# A Minibinder on the Helical Face of a DUF3848 Protein

The surface this binder covers is mostly helical, a stretch of nonpolar side chains interspersed with charged ones. It belongs to a DUF3848 domain-containing protein from Clostridia, and the sequence shown may be just one domain of it. All structures and binding outcomes here are computed predictions, not measurements.

Target sequence: MTLEQLNTALYEKVYAEQQEFISLLKTMTPENIIQYAYELVIREDILLSLEENDLNAKQCKALLREKKPLDKLFLAWEKHEGEHMNEIRDCIENKANELINAVRVKSERDSR

Starting binder: GFFFAVRILRAVLSVGGDSESLYDLIVAIVDVLNRGTNDPDIRRLTRDFLRTLRRTDDISERIILLILYLAAFFRRLRRRRR

Folding the sequences together gives this model.
């Protein structure tokens, strides 16, 4: 298969997987559908990115071997987002420690 | 943003229960979101969304359509920020 054919096949597979997900959501109550709103949107963003951007042949083949490549890509996004939240926590802790140290230095200067 | 819009939708669904009341609320939300914008791509997105919304009276399908519309709307606004 040419690179163009591989990217088209991947897009079509991911598109079909998204349509199956939407069909499942249509069987749920409005309250349950809202619980999946974030996943629905990220899945749509992934599909749009695959439409706009080509992958190399190795990447396409790896994803095409997956039964549910869209599920795999969403889980990868969630892990990446979780790692980002850890970085935020580190920034908060570092600034808090900085402020604690500033108070200690001031207290030591003001004492005898 | 999108996360804030979903919280508003959740609160509204806890009050109202029928598809026609949901439709009226969605139209009101869309009107507020489009206040002061003249972006032709946003106007086209909104027009197409409202046409599709009118063609379905299934509550679950209307919720799915709204989620996708809000995502596309805020994606477009993010590209236009200065």
């Amino acid at each position: 298969m040419t690179l163009e054919q591989l990217n088209t096949a991947l897009y079509e597979k991911v598109y079909a997987e998204q349509q199956e997900f939407i069909s499942l959501l249509k069987t749920m109550t409005p309250e349950n559908i809202i619980q999946y709103a974030y996943e629905l949107v990220i899945r749509e963003d992934i599909l749009l990115s695959l439409e706009e951007n080509d992958l190399n042949a190795k990447q396409c083949k790896a994803l095409l071997r997956e039964k549910k490549p869209l599920d795999k890509l969403f889980l990868a996004w969630e892990k990446h987002e979780g790692e980002h939240m850890n970085e935020i926590r580190d920034c908060i802790e570092n600034k808090a420690n900085e402020l604690i140290n500033a108070v200690r230095v001031k207290s030591e200067r003001d004492s005898r | 943003g999108f996360f804030f819009a979903v919280r508003i939708l959740r609160a509204v669904l806890s009050v109202g229960g029928d598809s026609e009341s949901l439709y009226d609320l969605i139209v009101a939300i869309v009107d507020v979101l489009n206040r002061g914008t003249n972006d032709p791509d946003i106007r086209r997105l909104t027009r197409d969304f409202l046409r599709t919304l009118r063609r379905t009276d299934d509550i679950s399908e209307r919720i799915i359509l709204l989620i996708l519309y809000l995502a596309a709307f805020f994606r477009r606004l993010r590209r236009r920020r200065r």

At the start, binder helix 1 lies against target P30, I34 and V41, while binder helix 4 runs from target P30 across L40 to D45 and L48. Each variant is made from the current lead, initially this starting binder, and compared with it.

## Along helix 4

Q: Binder I59 rests on target P30, and binder R79 grazes target E52. What do I59→E and R79→M do together?

A: They are predicted to stabilize the complex, and this variant becomes the current lead. E59 only brushes target P30, and M79 has no lasting target contact. Glutamate may suit an exposed helix end, but the contacts do not explain the gain, and neither edit is tested alone.

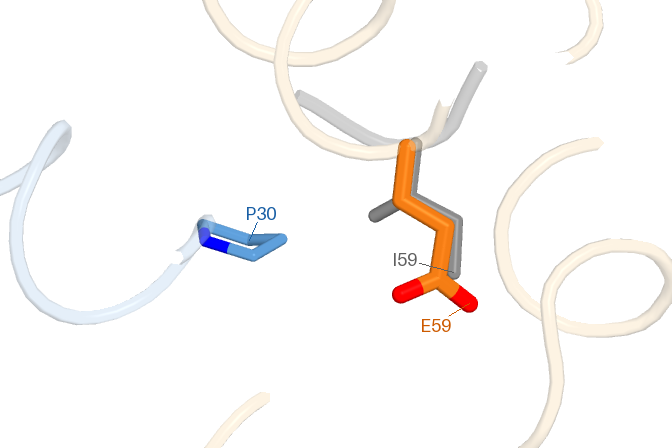
Binder I59→E beside target P30, with the old side chain gray, the new one orange and target residues blue. These views use one predicted model apiece and draw its polar contacts as dashes; a bond that most other predictions lack is treated as absent in the text.

Q: Binder R75 forms a salt bridge with target D45 and leans on target L48. How does R75→H fare?

A: The variant is predicted to bind more weakly, so R75 stays. No reliable bound arrangement emerges. Histidine is shorter and mostly uncharged, so it probably gives up the salt bridge with nothing in this design to compensate.

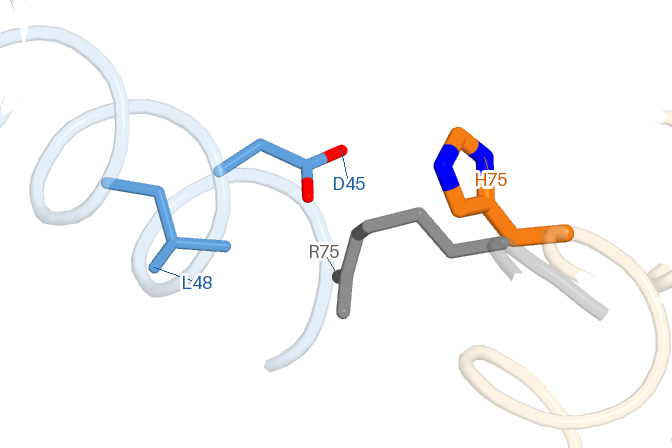
Binder R75→H with target D45 and L48.

Q: Binder I67 sits against target A37 and L40. What happens with I67→V, which removes a single carbon?

A: It is predicted to destabilize the complex greatly and is discarded. The binder's placement becomes uncertain. Valine may be too short to fill this nonpolar space.

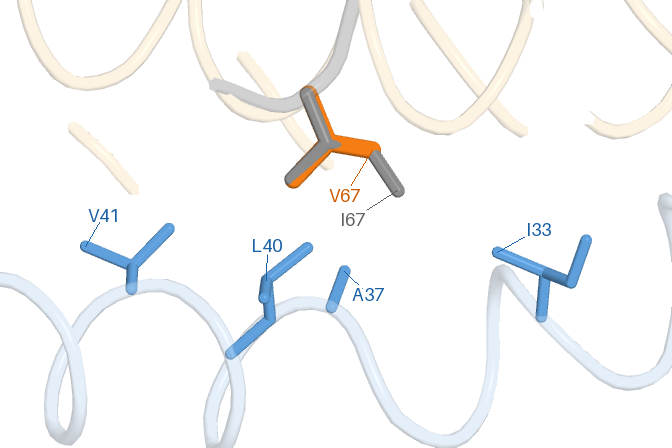
Binder I67→V among target I33, A37, L40 and V41.

## Around target K26

Q: Neither binder V30, in helix 2, nor L65, in helix 4, touches the target consistently. What comes of V30→A with L65→E?

A: Predicted binding is about the same, and the current lead stands. Neither new side chain engages the target, which plausibly explains the indifference.

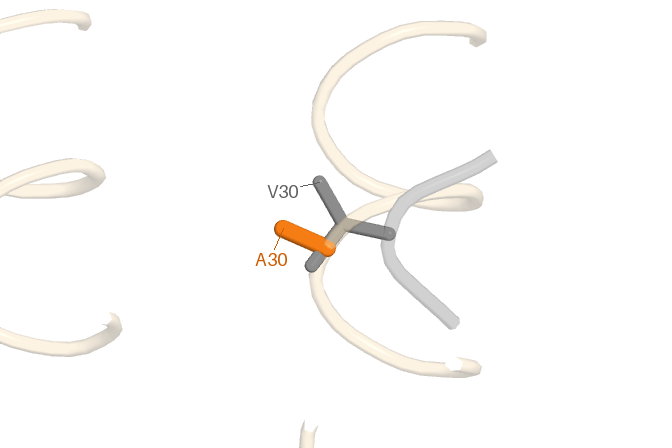
Binder V30→A, with no target residue near enough to draw.

Q: Binder F3 touches target Y38, binder E61 touches target K26, and binder I64 lies on target L25, K26 and I33. What about F3→M, E61→T and I64→M together?

A: Much weaker binding is predicted, and none of the edits is kept. There is no trustworthy bound structure to inspect. Flexible methionines may fit less snugly than the side chains they replace, but the loss cannot be assigned to one edit.

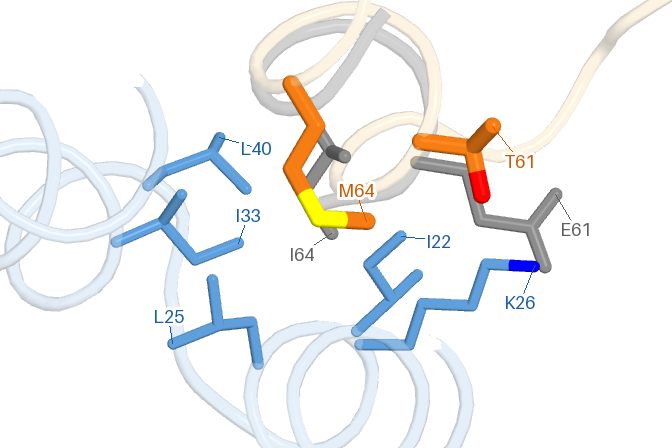
Binder I64→M and E61→T with target I22, L25, K26, I33 and L40.

Q: Binder A5 has no regular target partner, binder L13 meets target P30 and I34, and binder I64 still covers target L25, K26 and I33. What follows from A5→I, L13→V and I64→V?

A: This variant is predicted to bind more tightly and becomes the current lead. V64 keeps the same partners, V13 adds target E31, and I5 makes no steady contact. Binder F2 gains target A37 and Y38, while binder F3 leaves target Y38 and binder R10 leaves target I34. The smaller valines may let helix 1 settle differently, though the edits' effects cannot be separated.

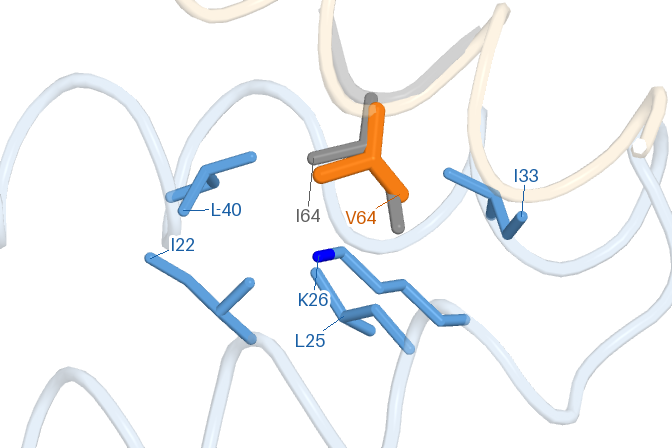
Binder I64→V with target I22, L25, K26, I33 and L40.

## The central patch, target A37 to E44

Q: Binder F2 now spans target A37, Y38 and V41, while binder M79 has no settled partner. Where do F2→A and M79→K take the design?

A: The pair is predicted to destabilize the complex and is dropped. A2 retains only target Y38, and K79 forms a salt bridge with target E52. In this setting, an outlying charge pair apparently cannot repay the ring's lost packing.

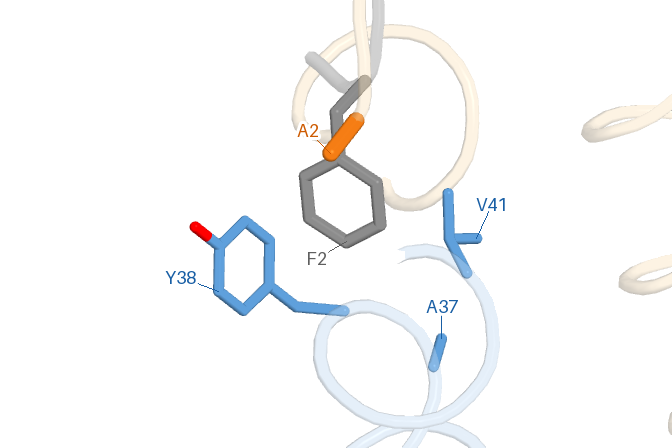
Binder F2→A with target A37, Y38 and V41.

Q: Binder L68 presses on target L40 and E44, whereas binder F3 and D31 lack stable target contacts. What is the effect of F3→H, D31→R and L68→V?

A: The variant is predicted to bind far more weakly, so the current lead is unchanged. Its position on the target is unresolved. L68→V is the natural suspect because it alters an existing contact, but this variant alone cannot establish that.

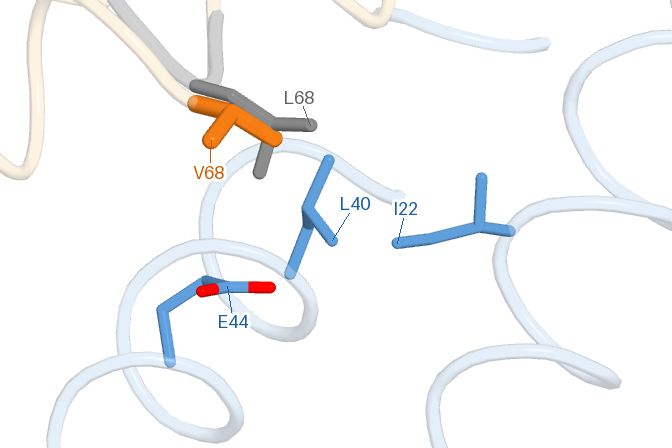
Binder L68→V with target I22, L40 and E44.

Q: With binder F2 on target A37, Y38 and V41, and binder E61 on target K26, how does F2→A fare alongside E61→D?

A: Weaker binding is predicted, and both edits are set aside. A2 again holds only target Y38, D61 stays on target K26, and binder R78 gains a salt bridge with target D45. Lost coverage of target A37 and V41 is a likely cause, since both F2→A variants so far share it.

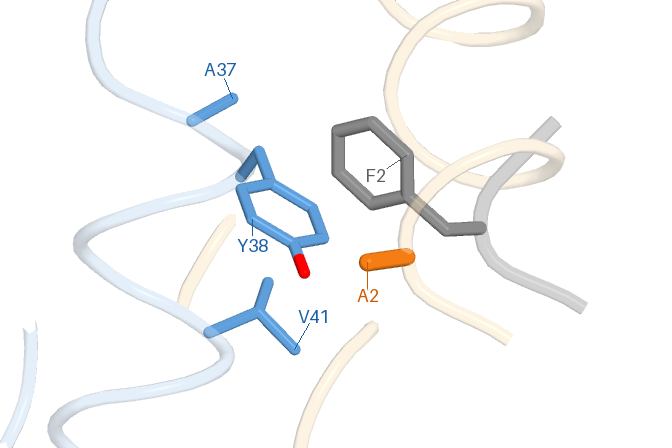
Binder F2→A beside target A37, Y38 and V41.

Q: What does L68→V do alone, at the binder position that meets target L40 and E44?

A: It is predicted to destabilize the complex severely, and leucine stays. Again no dependable bound structure appears. This edit is enough to account for the earlier loss with F3→H and D31→R. Valine has less reach than leucine and is less comfortable in a helix, and either could matter.

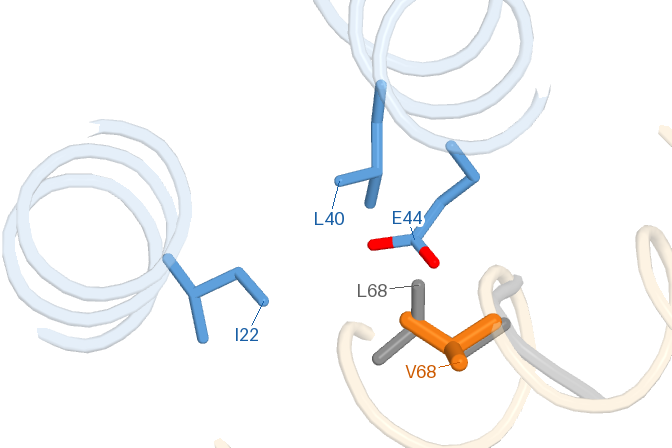
Binder L68→V beside target I22, L40 and E44.

## The charged flanks

Q: Binder L65 still has no consistent target contact. What happens when L65→E is made by itself?

A: Tighter binding is predicted, making this the current lead. E65 forms a salt bridge with target K26, and binder L68 gains target I22. Charge pairing probably helps. The same edit formed no bridge when combined with V30→A in an earlier design, so its value seems to depend on the surrounding sequence.

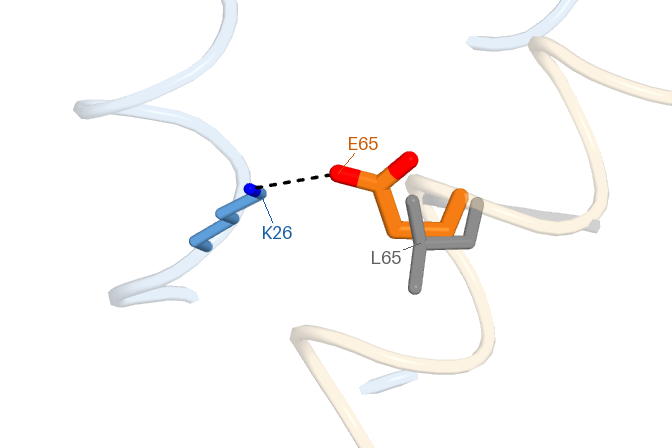
Binder L65→E with target K26.

Q: Binder A72 and the loop residue R81 have no steady partners, while binder R75 pairs with target D45 and touches target L48. What results from A72→K, R75→H and R81→N?

A: Together they are predicted to stabilize the complex, and all enter the current lead. K72 lies against target E44 and forms a salt bridge with it. H75 touches target L48 and E52, hydrogen bonding to the latter, while N81 remains unengaged. Binder E65 gains packing on target K26 and binder A71 on target E44, though binder I63 loses target I33.

R75→H alone was unfavorable earlier. Perhaps K72 now supplies the positive charge this acidic region favors, making histidine affordable, but no variant isolates that effect.

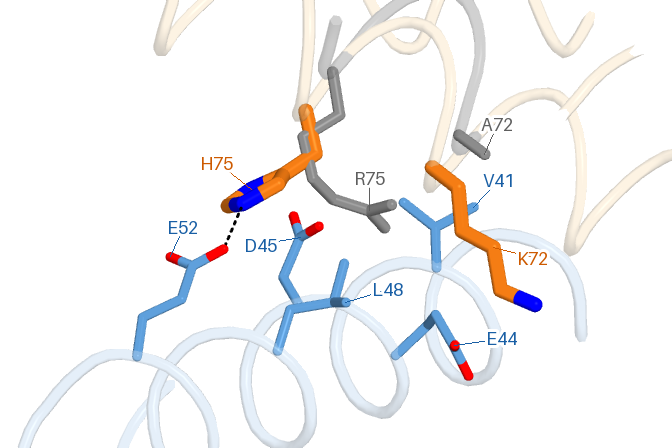
Binder R75→H and A72→K with target V41, E44, D45, L48 and E52.

## Helix 1 and the neighboring scaffold

Q: Binder F2 covers target A37, Y38 and V41, and binder V13 touches target P30 and I34. How do F2→K and V13→F turn out?

A: The variant is predicted to bind more weakly and is not kept. K2 touches target Y38, V41 and I42, and F13 keeps valine's partners. Binder I5 gains target V41, but binder L9 loses target I34. A charge on a nonpolar patch could be responsible, as could extra bulk at position 13.

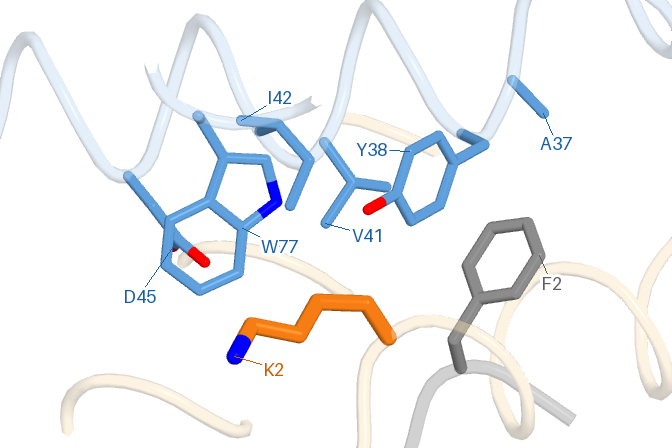
Binder F2→K with target A37, Y38, V41, I42, D45 and W77.

Q: Binder L9 rests against target I34. What does L9→A do?

A: It is predicted to stabilize the complex and joins the current lead. A9 only skims target I34, and binder I5 gains target V41. Binder F2 loses target A37, and binder I63 loses target P30. These contacts do not readily explain the gain, though a smaller side chain may let helix 1 seat more comfortably.

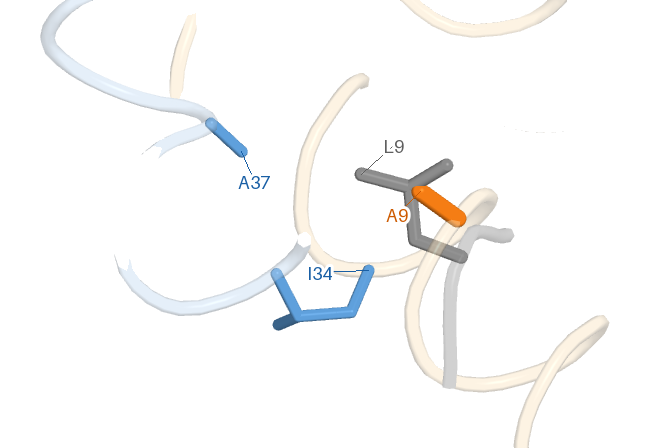
Binder L9→A with target I34 and A37.

Q: Binder L22, in helix 2, makes no sustained contact with the target. What about L22→M?

A: The predicted stability of the complex hardly changes, and L22 is retained. M22 likewise stays out of the interface, which probably explains the result. Binder E59 loses target P30 at no evident cost.

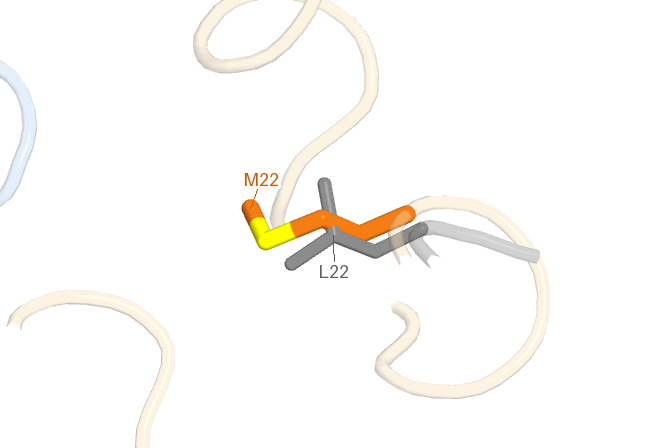
Binder L22→M, with no target residue close enough to show.

Q: Binder F2 now touches target Y38 and V41, and binder D31, in helix 2, has no regular partner. What comes of F2→A with D31→R?

A: This variant is predicted to bind more tightly and becomes the current lead. A2 keeps both target Y38 and V41, binder F3 and V6 gain target Y38, and R31 stays unengaged.

The earlier F2→A variants lost target V41. Intervening edits, perhaps L9→A, may have repositioned helix 1 so that alanine suffices and its neighbors share the packing. An indirect contribution from D31→R cannot be excluded.

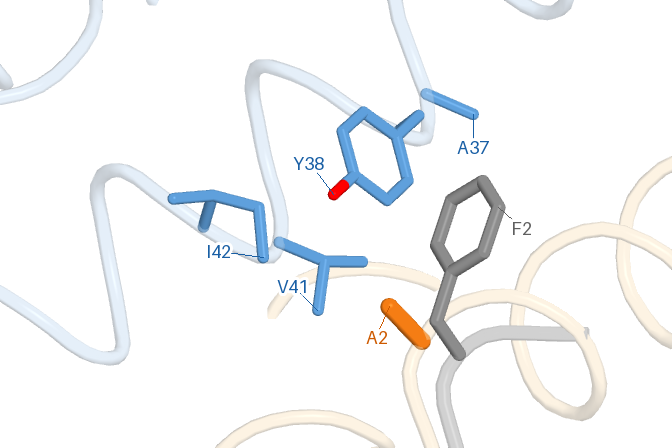
Binder F2→A with target A37, Y38, V41 and I42.

## Near target P30 and V41

Q: Binder V13 nestles against target P30, E31 and I34. How does the complex respond to V13→Y?

A: The edit is predicted to destabilize it, so valine stays. Y13 has the same partners and binder I63 regains target P30, but binder A71 loses target V41. The large ring may tilt the binder, a reading consistent with the variant containing V13→F.

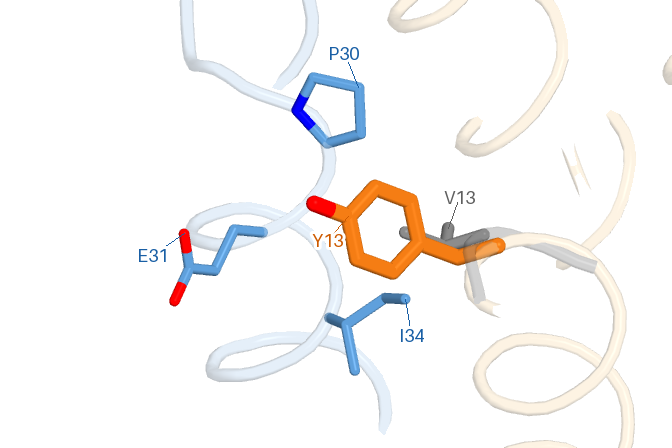
Binder V13→Y with target P30, E31 and I34.

Q: Binder E59 touches target P30, and binder A71 sits against target V41 and E44. What do E59→D and A71→L produce?

A: Far weaker binding is predicted, and neither is carried forward. D59 barely reaches target P30, and L71 keeps target E44 but loses V41. Packing also disappears between binder F3 and target Y38, binder K72 and target E44, and binder H75 and target E52. Leucine may wedge the helices apart, although E59→D could share the blame.

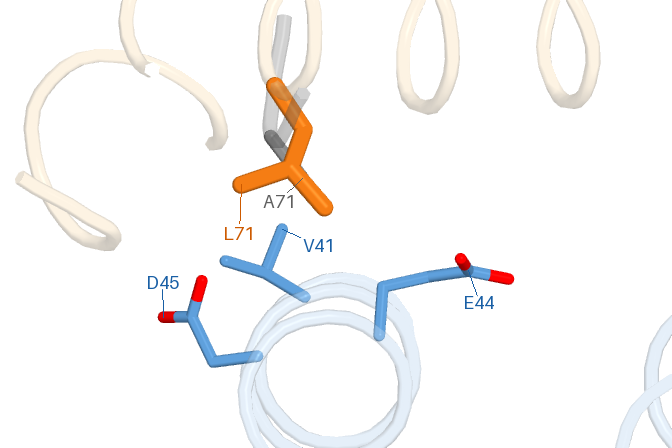
Binder A71→L with target V41, E44 and D45.

## The whole interface

The best design overall is the variant that added F2→A and D31→R, and it is predicted to bind far more tightly than the starting binder. It also carries A5→I, L9→A, L13→V, I59→E, I64→V, L65→E, A72→K, R75→H, R79→M and R81→N.

Final binder: GAFFIVRIARAVVSVGGDSESLYDLIVAIVRVLNRGTNDPDIRRLTRDFLRTLRRTDDESERIVELILYLAKFFHRLRMRNR

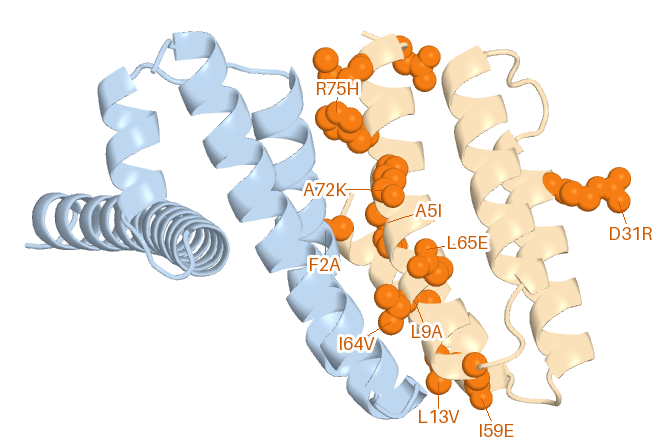
The final complex, with the target pale blue, the binder pale orange and side chains that differ from the start as orange spheres.

The predictions favor a closely fitted nonpolar core on binder helix 4: V64 on target L25, K26 and I33, I67 on target A37 and L40, L68 on target I22, L40 and E44, and a small A71 on target V41 and E44. The clearest warning is against shortening binder I67 or L68 to valine. Bulk at binder position 71 also looks risky.

Around that core, they favor complementary polar groups. At one end, binder E65 pairs with target K26, and binder S60 hydrogen bonds to the backbone of target M28. At the other, binder K72, R78 and H75 meet the acidic target residues E44, D45 and E52, respectively. Histidine at position 75 is favored only in the later design that includes K72.

On binder helix 1, the predictions favor modest side chains: alanine at position 9, and valine rather than an aromatic ring at 13. Target Y38 and V41 should stay covered, as they are by binder A2, F3, I5 and V6 together. Removing the ring at position 2 is favored only where that coverage survives.